Substitutions in a nanobody designed against a Marininema YolD-like protein

Target sequence: MSKTTYELVFDQRLQIRKPLLHVDYEELSLEEQEQFEWLCQEICAEIPPRIQELEAIYMKSFEVLYFAEDDATFFQLTTEMNELSCLIADLNVLFLHIEGKFIQTSVHA

Starting nanobody sequence: QVQLVESGGGLVQAGGSLRLACIASGRTSPLRTVAWFRQAPGKEREFVAAILLIGGSTYYGESVKGRFTISRDNAKNTVYLQMNRLKPEDTAVYFCAASTLFLFRNRTPEDYEFWGQGTQVTVSS

Folding the sequences together gives this model.
Amino acid sequence: MSKTTYELVFDQRLQIRKPLLHVDYEELSLEEQEQFEWLCQEICAEIPPRIQELEAIYMKSFEVLYFAEDDATFFQLTTEMNELSCLIADLNVLFLHIEGKFIQTSVHA
Amino acid sequence: QVQLVESGGGLVQAGGSLRLACIASGRTSPLRTVAWFRQAPGKEREFVAAILLIGGSTYYGESVKGRFTISRDNAKNTVYLQMNRLKPEDTAVYFCAASTLFLFRNRTPEDYEFWGQGTQVTVSS
Repeated sequence: MSKTTYELVFDQRLQIRKPLLHVDYEELSLEEQEQFEWLCQEICAEIPPRIQELEAIYMKSFEVLYFAEDDATFFQLTTEMNELSCLIADLNVLFLHIEGKFIQTSVHA
Repeated sequence: QVQLVESGGGLVQAGGSLRLACIASGRTSPLRTVAWFRQAPGKEREFVAAILLIGGSTYYGESVKGRFTISRDNAKNTVYLQMNRLKPEDTAVYFCAASTLFLFRNRTPEDYEFWGQGTQVTVSS
């Protein structure tokens, strides 16, 4: 069976790919390191547009919330808006993690 | 457990209109994405339309853009597909699908957790 040293795993909740190393970074070949860093750069480029999409949905949700006429709808909307806030926060954390760990140490030599 | 039930299918002449409804019931986590897919005999399922239930963003397949409209009725937990200017090529079984996630990648059937049984739409020439 083939051996995989790293992979990209799609995160269904965040709707973004996440890098996963199966070995320490130093155990990757030079070619593997370059490819992995390139993929991490692609992921980082995808994150800010995704955050902008979530922010737009959050802002539209304020408009819908203004017209909520019952407690159940109000609670449902505020719960969903809190999840949007969590998604945005988690994407920011993911961006900073990938950028700081896999790109800044290796990429711009 | 979420149960999805489609209604509104039937036989219609080309150029006519139909309105499909997808009614969700159950006491699980709130649905966040609802979509319609269709499958004609001998073909793979085709994405038709999707809506993000909070915010109301809508997405359409190229073959139906401008003719079909997806919308929701919050009070009745119902998502509608208004199908106008129907063509024989629109003949298919239409399936309602749903997810508890915000699916920004919403055209992939495998990403949907819940499916209805389908309703037949037949468009005669």

The site on the YolD-like protein comprised a helical face, spanning E46 to L87, and a strand-and-loop segment from F10 to I16. The starting nanobody engaged it mainly through CDR3, with a contribution from CDR2. Numbering is sequential along each chain, and substitutions always refer to the binder. All structures and binding effects were predicted by computation, and none was measured in a laboratory.

1. Adding R32I to CDR1 was predicted to weaken binding. The arginine had only grazed target E80 and E83, and the variant gave no reliable pose. Removing a positive charge beside these acidic residues may have been unfavorable. The starting sequence remained the parent.

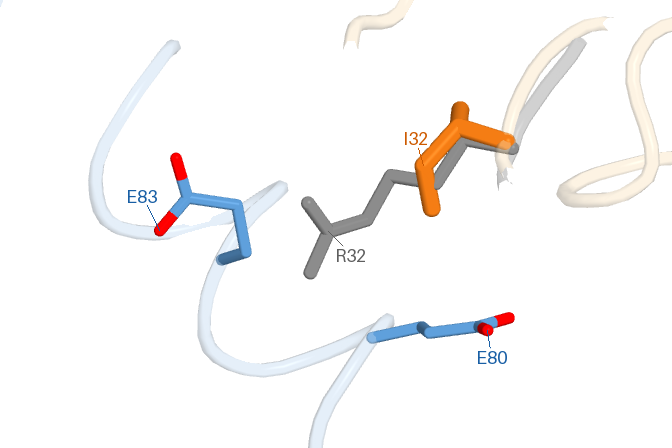
R32I laid onto the parent's pose near target E80 and E83, with the old side chain gray, the new one orange and target residues blue. Dashes in these pictures mark polar contacts in a single prediction; the discussion ignores those that don't recur across predictions.

2. P30R (CDR1) with F104P (CDR3) impaired predicted binding and was discarded. Binder P30 had scarcely reached target E80, whereas F104 had packed against target Q15, R50, E53, L54 and I57 and made a backbone hydrogen bond to Q15. No pose could be assigned with confidence, but proline would be expected to cover less surface and constrain the loop.

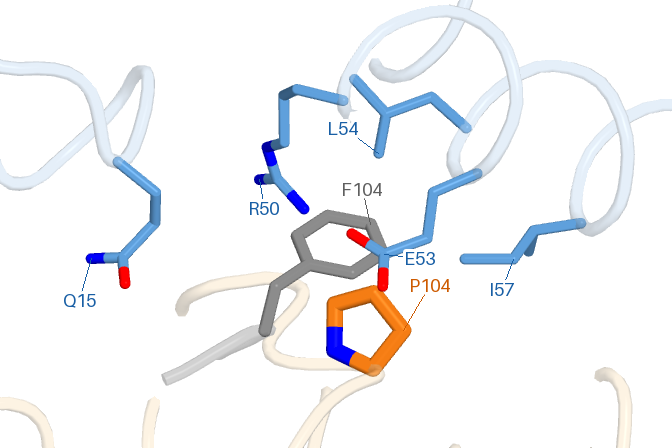
F104P with target Q15, R50, E53, L54 and I57.

3. In simulations of the complex, the L52W (CDR2) and F104Q variant was predicted to bind far less favorably than the parent sequence and was dropped. Its placement was uncertain. Tryptophan added bulk where leucine had just brushed target I57, while glutamine removed a well-packed ring, and either could have been responsible.

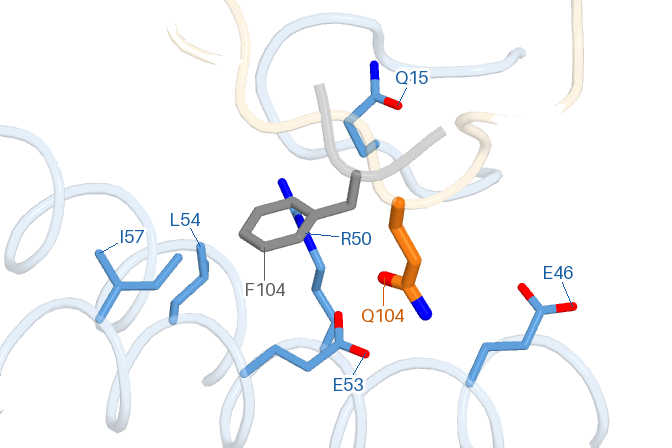
F104Q with target Q15, E46, R50, E53, L54 and I57.

4. The R32K variant's predicted engagement with the target intensified. Lysine formed a salt bridge with target E83, which arginine had only approached. As the charge was unchanged, the shorter side chain probably placed it better. This variant became the parent sequence.

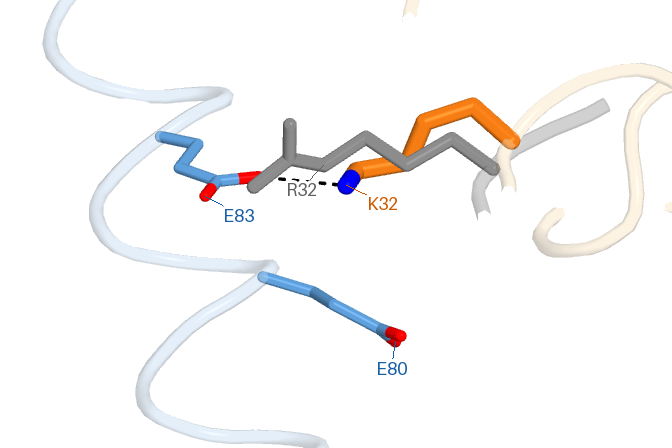
R32K with target E80 and E83.

5. The Y59A (CDR2) and R105V (CDR3) variant was predicted to lose much affinity and was not retained. Binder Y59 had made no persistent contact, while R105 had rested on target F10 and hydrogen-bonded through its backbone to target Q15. Without a dependable pose, the loss could not be traced to either substitution.

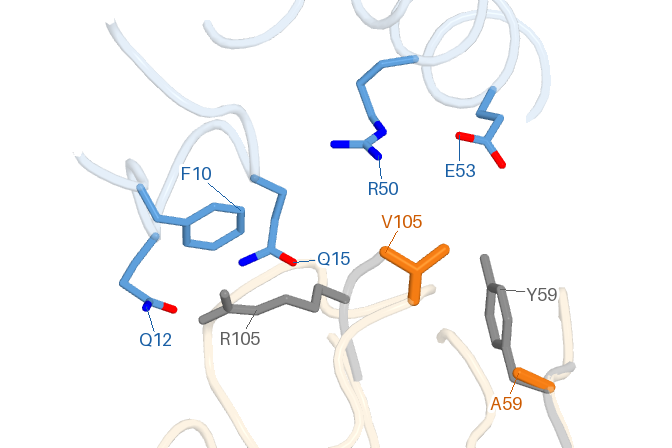
R105V and Y59A laid onto the parent's pose, with target F10, Q12, Q15, R50 and E53.

6. Under F102L and F104R, both in CDR3, the modelled interface became much weaker, and the parent sequence was kept. Binder F102 had packed against target L84 and L87, and F104 against a patch including target L54 and I57. The new pose was unresolved, but removing both rings at once may have cost too much hydrophobic contact.

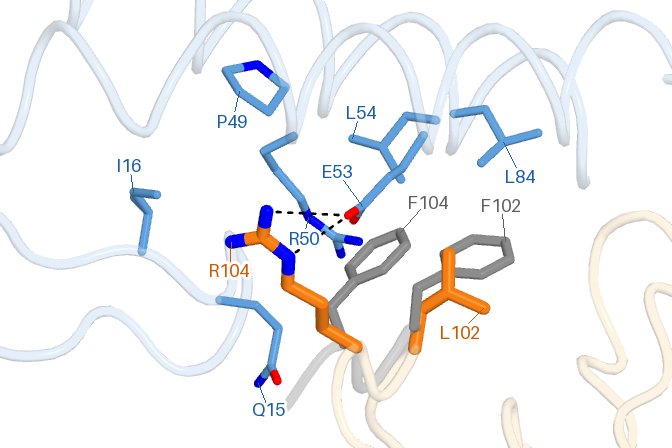
F104R and F102L with target Q15, R50, E53, L54 and L84.

7. Adding G55Q and S57N to CDR2 was predicted to tighten binding. Glycine had offered only a backbone hydrogen bond to target K60. Glutamine packed against target I57, K60 and S61 and hydrogen-bonded to S61 and E80, apparently suiting this partly polar surface. Asparagine lightly touched K60, where serine had had no stable contact. The pose shifted, bringing binder S29 and I54 to target Q76 and breaking the backbone bond from binder F104 to target Q15. Both substitutions were carried forward.

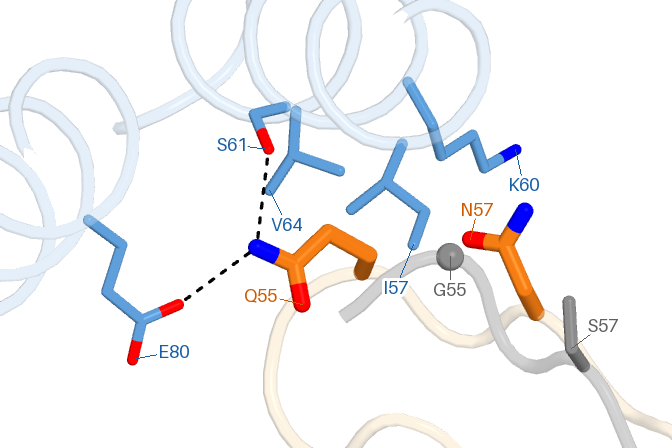
G55Q and S57N with target I57, K60, S61, V64 and E80.

8. S29G (CDR1) with L52I (CDR2) improved predicted binding, and both entered the parent sequence. Position 29 gave up its backbone hydrogen bond to target Q76, while isoleucine packed against target I57 as leucine had. Binder N57 also gained packing there, but these small changes did not clearly explain the improvement.

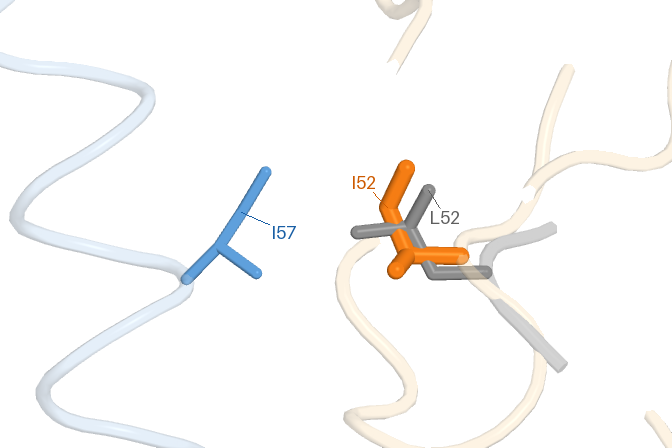
L52I with target I57.

9. In simulations, the K32G and F104E variant was computed to bind far less favorably than the parent sequence and was set aside. No reliable pose emerged. Glycine removed the lysine that had paired with target E83, and glutamate put a negative charge where the ring had lain against target R50, E53, L54 and I57. Both were plausible costs.

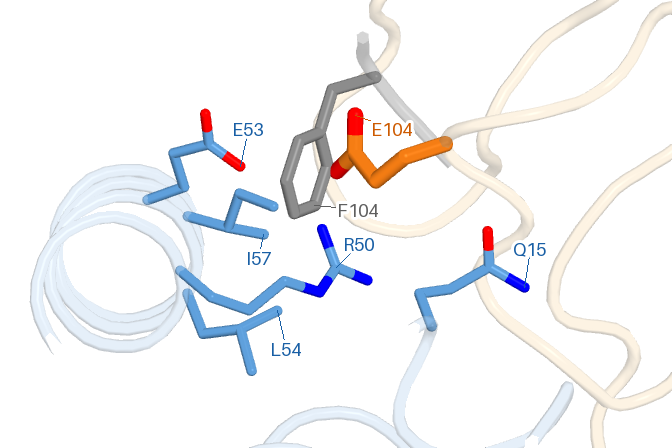
F104E with target Q15, R50, E53, L54 and I57.

10. With N57S and Y59A in CDR2, predicted engagement faded sharply, and the pair was discarded. Serine barely reached target K60 and lacked asparagine's packing on target I57, while alanine lost the contact tyrosine had by then made with target E53. Binder Q55 also lost its hydrogen bonds to target S61 and E80, suggesting that one or both neighbors had helped position it.

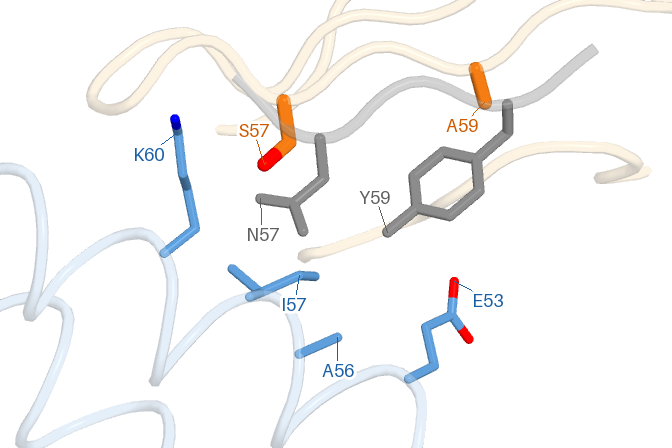
N57S and Y59A with target E53, A56, I57 and K60.

11. The I52F and F104L variant was predicted to lose affinity and was not adopted. Binder F52 still packed against target I57. Leucine at 104 gained contact with target Q15, as did binder R105, but neither it nor binder N57 now reached target I57. Thinner coverage of that hydrophobic residue may have outweighed the gains.

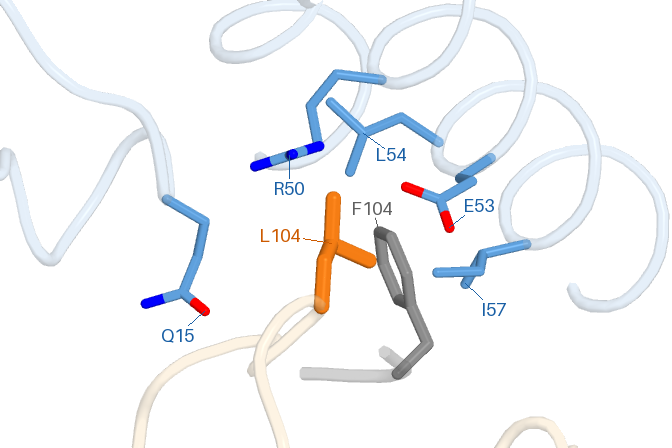
F104L with target Q15, R50, E53, L54 and I57.

12. Under Q55F and F102Y, the computed interface became weaker, so the parent sequence stood. Binder F55 reached target L77, M81 and L84 but could not make glutamine's hydrogen bonds. Binder Y102 hydrogen-bonded to target E80 and E83, giving up phenylalanine's packing on target I57 and L84 and its backbone bond to R50. Exchanging the polar and nonpolar roles of these positions appeared unfavorable.

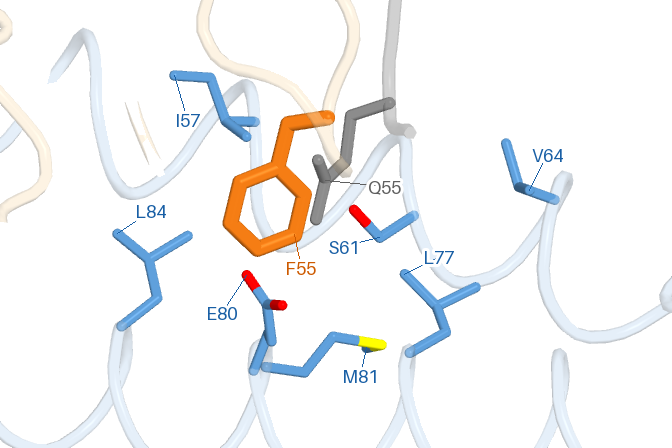
Q55F with target I57, S61, L77, E80, M81 and L84.

13. Adding Q55R and L101F (CDR3) was predicted to weaken binding greatly, and neither was kept. Arginine replaced the hydrogen-bonding glutamine with a positive charge near target K60, and phenylalanine enlarged a residue that had only skimmed target Q12, R13 and Q15. Repulsion or crowding was possible, although the pose was too uncertain to tell.

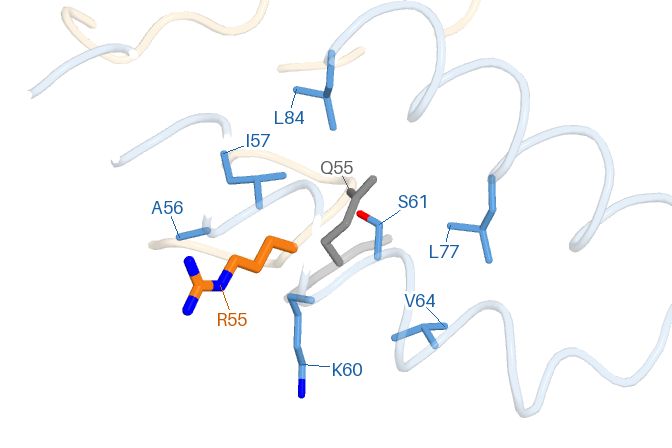
Q55R with target I57, K60, S61, V64, L77 and L84.

14. I54L (CDR2) with R105E improved predicted binding and gave the next parent sequence. Leucine kept isoleucine's contact with target Q76 and extended to L77, a plausible hydrophobic gain. Position 105 had no lasting target contact before or after, although an effect of its charge reversal could not be excluded.

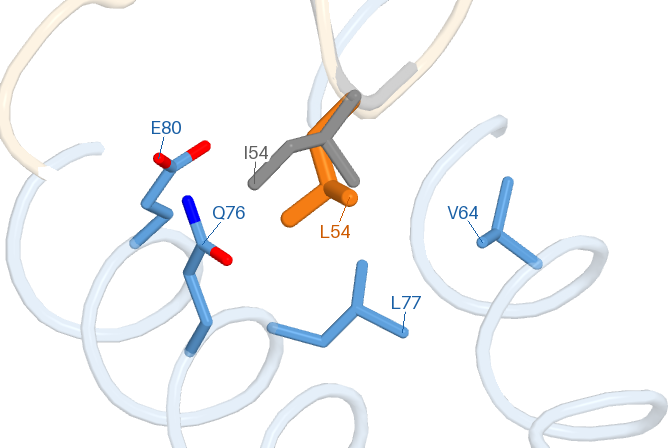
I54L with target V64, Q76, L77 and E80.

15. In simulations, the F104R and R107S (CDR3) variant was predicted to bind more favorably than the parent sequence and replaced it. Arginine at 104 relinquished the ring's packing on target E53, L54 and I57, but hydrogen-bonded to target Q15 through both backbone and side chain. Serine at 107 removed a positive charge close to target R50, probably easing repulsion. Binder L101 gained packing on target R13, and binder E105 made a backbone bond to target E53 despite their like charges. F104R had fared differently in variant 6, so its effect seemed to depend on the accompanying residues.

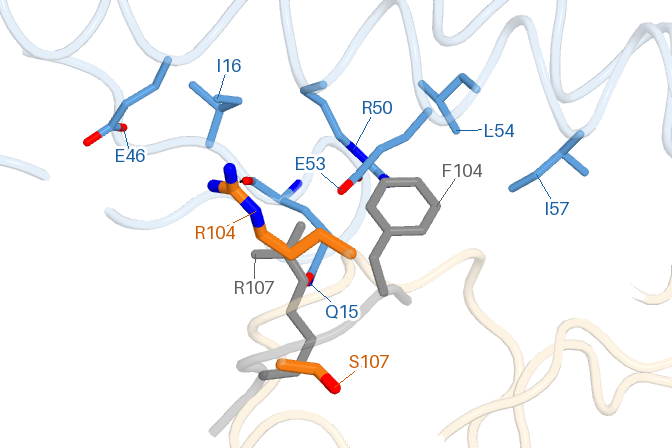
F104R and R107S with target Q15, E46, R50, E53, L54 and I57.

16. The L103D (CDR3) variant's predicted engagement faded markedly, and leucine was retained. It had packed against target Q15, whereas aspartate only grazed Q15 and R50. Binder L101 lost its packing on target Q12 and R13, and binder R104 its backbone bond to Q15, suggesting that the leucine had held this stretch of loop in place.

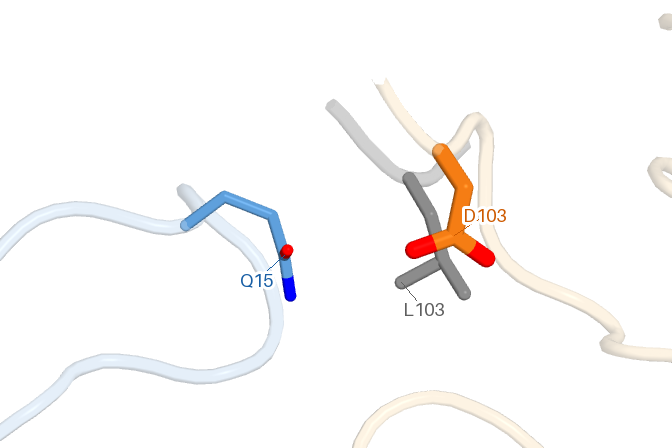
L103D with target Q15.

17. The R104E and D111R (CDR3) variant was predicted to lose affinity and was not carried forward. Glutamate formed a salt bridge with target R50 but lost arginine's hydrogen bonds to target Q15. Position 111 traded its hydrogen bond to target Q12 for one to Q15 and packing on F10. Binder L101 also left target Q12 and R13, and the new contacts apparently failed to compensate.

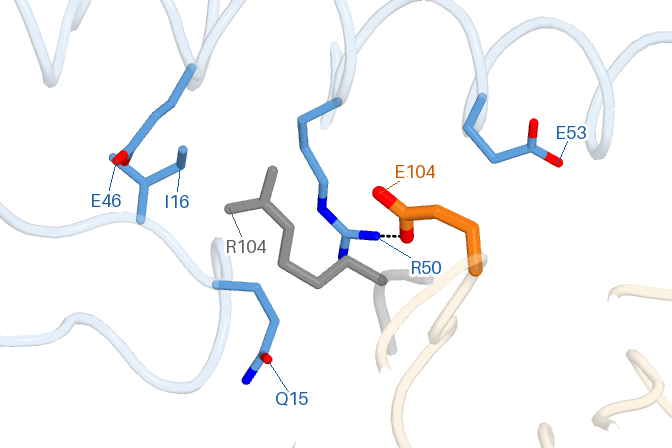
R104E with target Q15, I16, E46, R50 and E53.

Variant 15 was the best design overall, with a confidently modelled interface and far better predicted binding than the starting nanobody. It carried S29G, R32K, L52I, I54L, G55Q, S57N, F104R, R105E and R107S.

Final nanobody sequence: QVQLVESGGGLVQAGGSLRLACIASGRTGPLKTVAWFRQAPGKEREFVAAIILLQGNTYYGESVKGRFTISRDNAKNTVYLQMNRLKPEDTAVYFCAASTLFLRENSTPEDYEFWGQGTQVTVSS

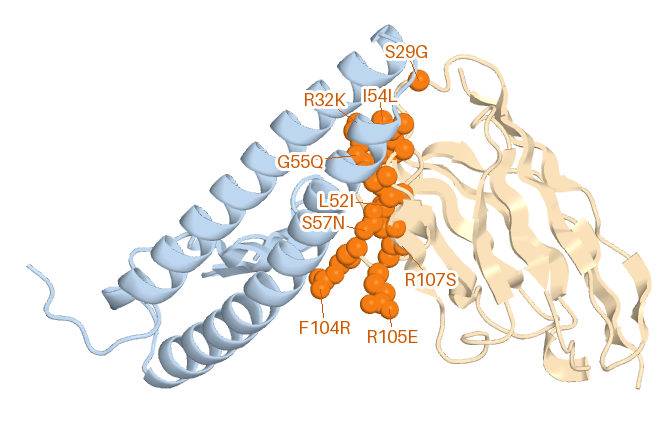
The final complex, with the target pale blue, the binder pale orange and side chains that differ from the start as orange spheres.

On the helical face, the predictions favored lysine at binder position 32, paired with target E83, and glutamine at 55, hydrogen-bonded to target S61 and E80. They also favored hydrophobic binder residues around target I57, L77 and L84 (I52, L54 and F102), with binder N57 against target I57 and K60. At the strand-and-loop segment, they favored binder L101 and L103 for packing on target Q12, R13 and Q15, binder R104 for hydrogen bonding to Q15, and binder D111 for bonding to Q12. Arginine at 104 was favored only alongside the neutral S107.

The predictions disfavored aspartate at binder position 103 and loss of the positive charge at 32. Variants with glutamate at 104, alanine at 59, or replacements for Q55 or F102 also fared worse. Those substitutions were tested only in pairs, so their individual effects remained uncertain.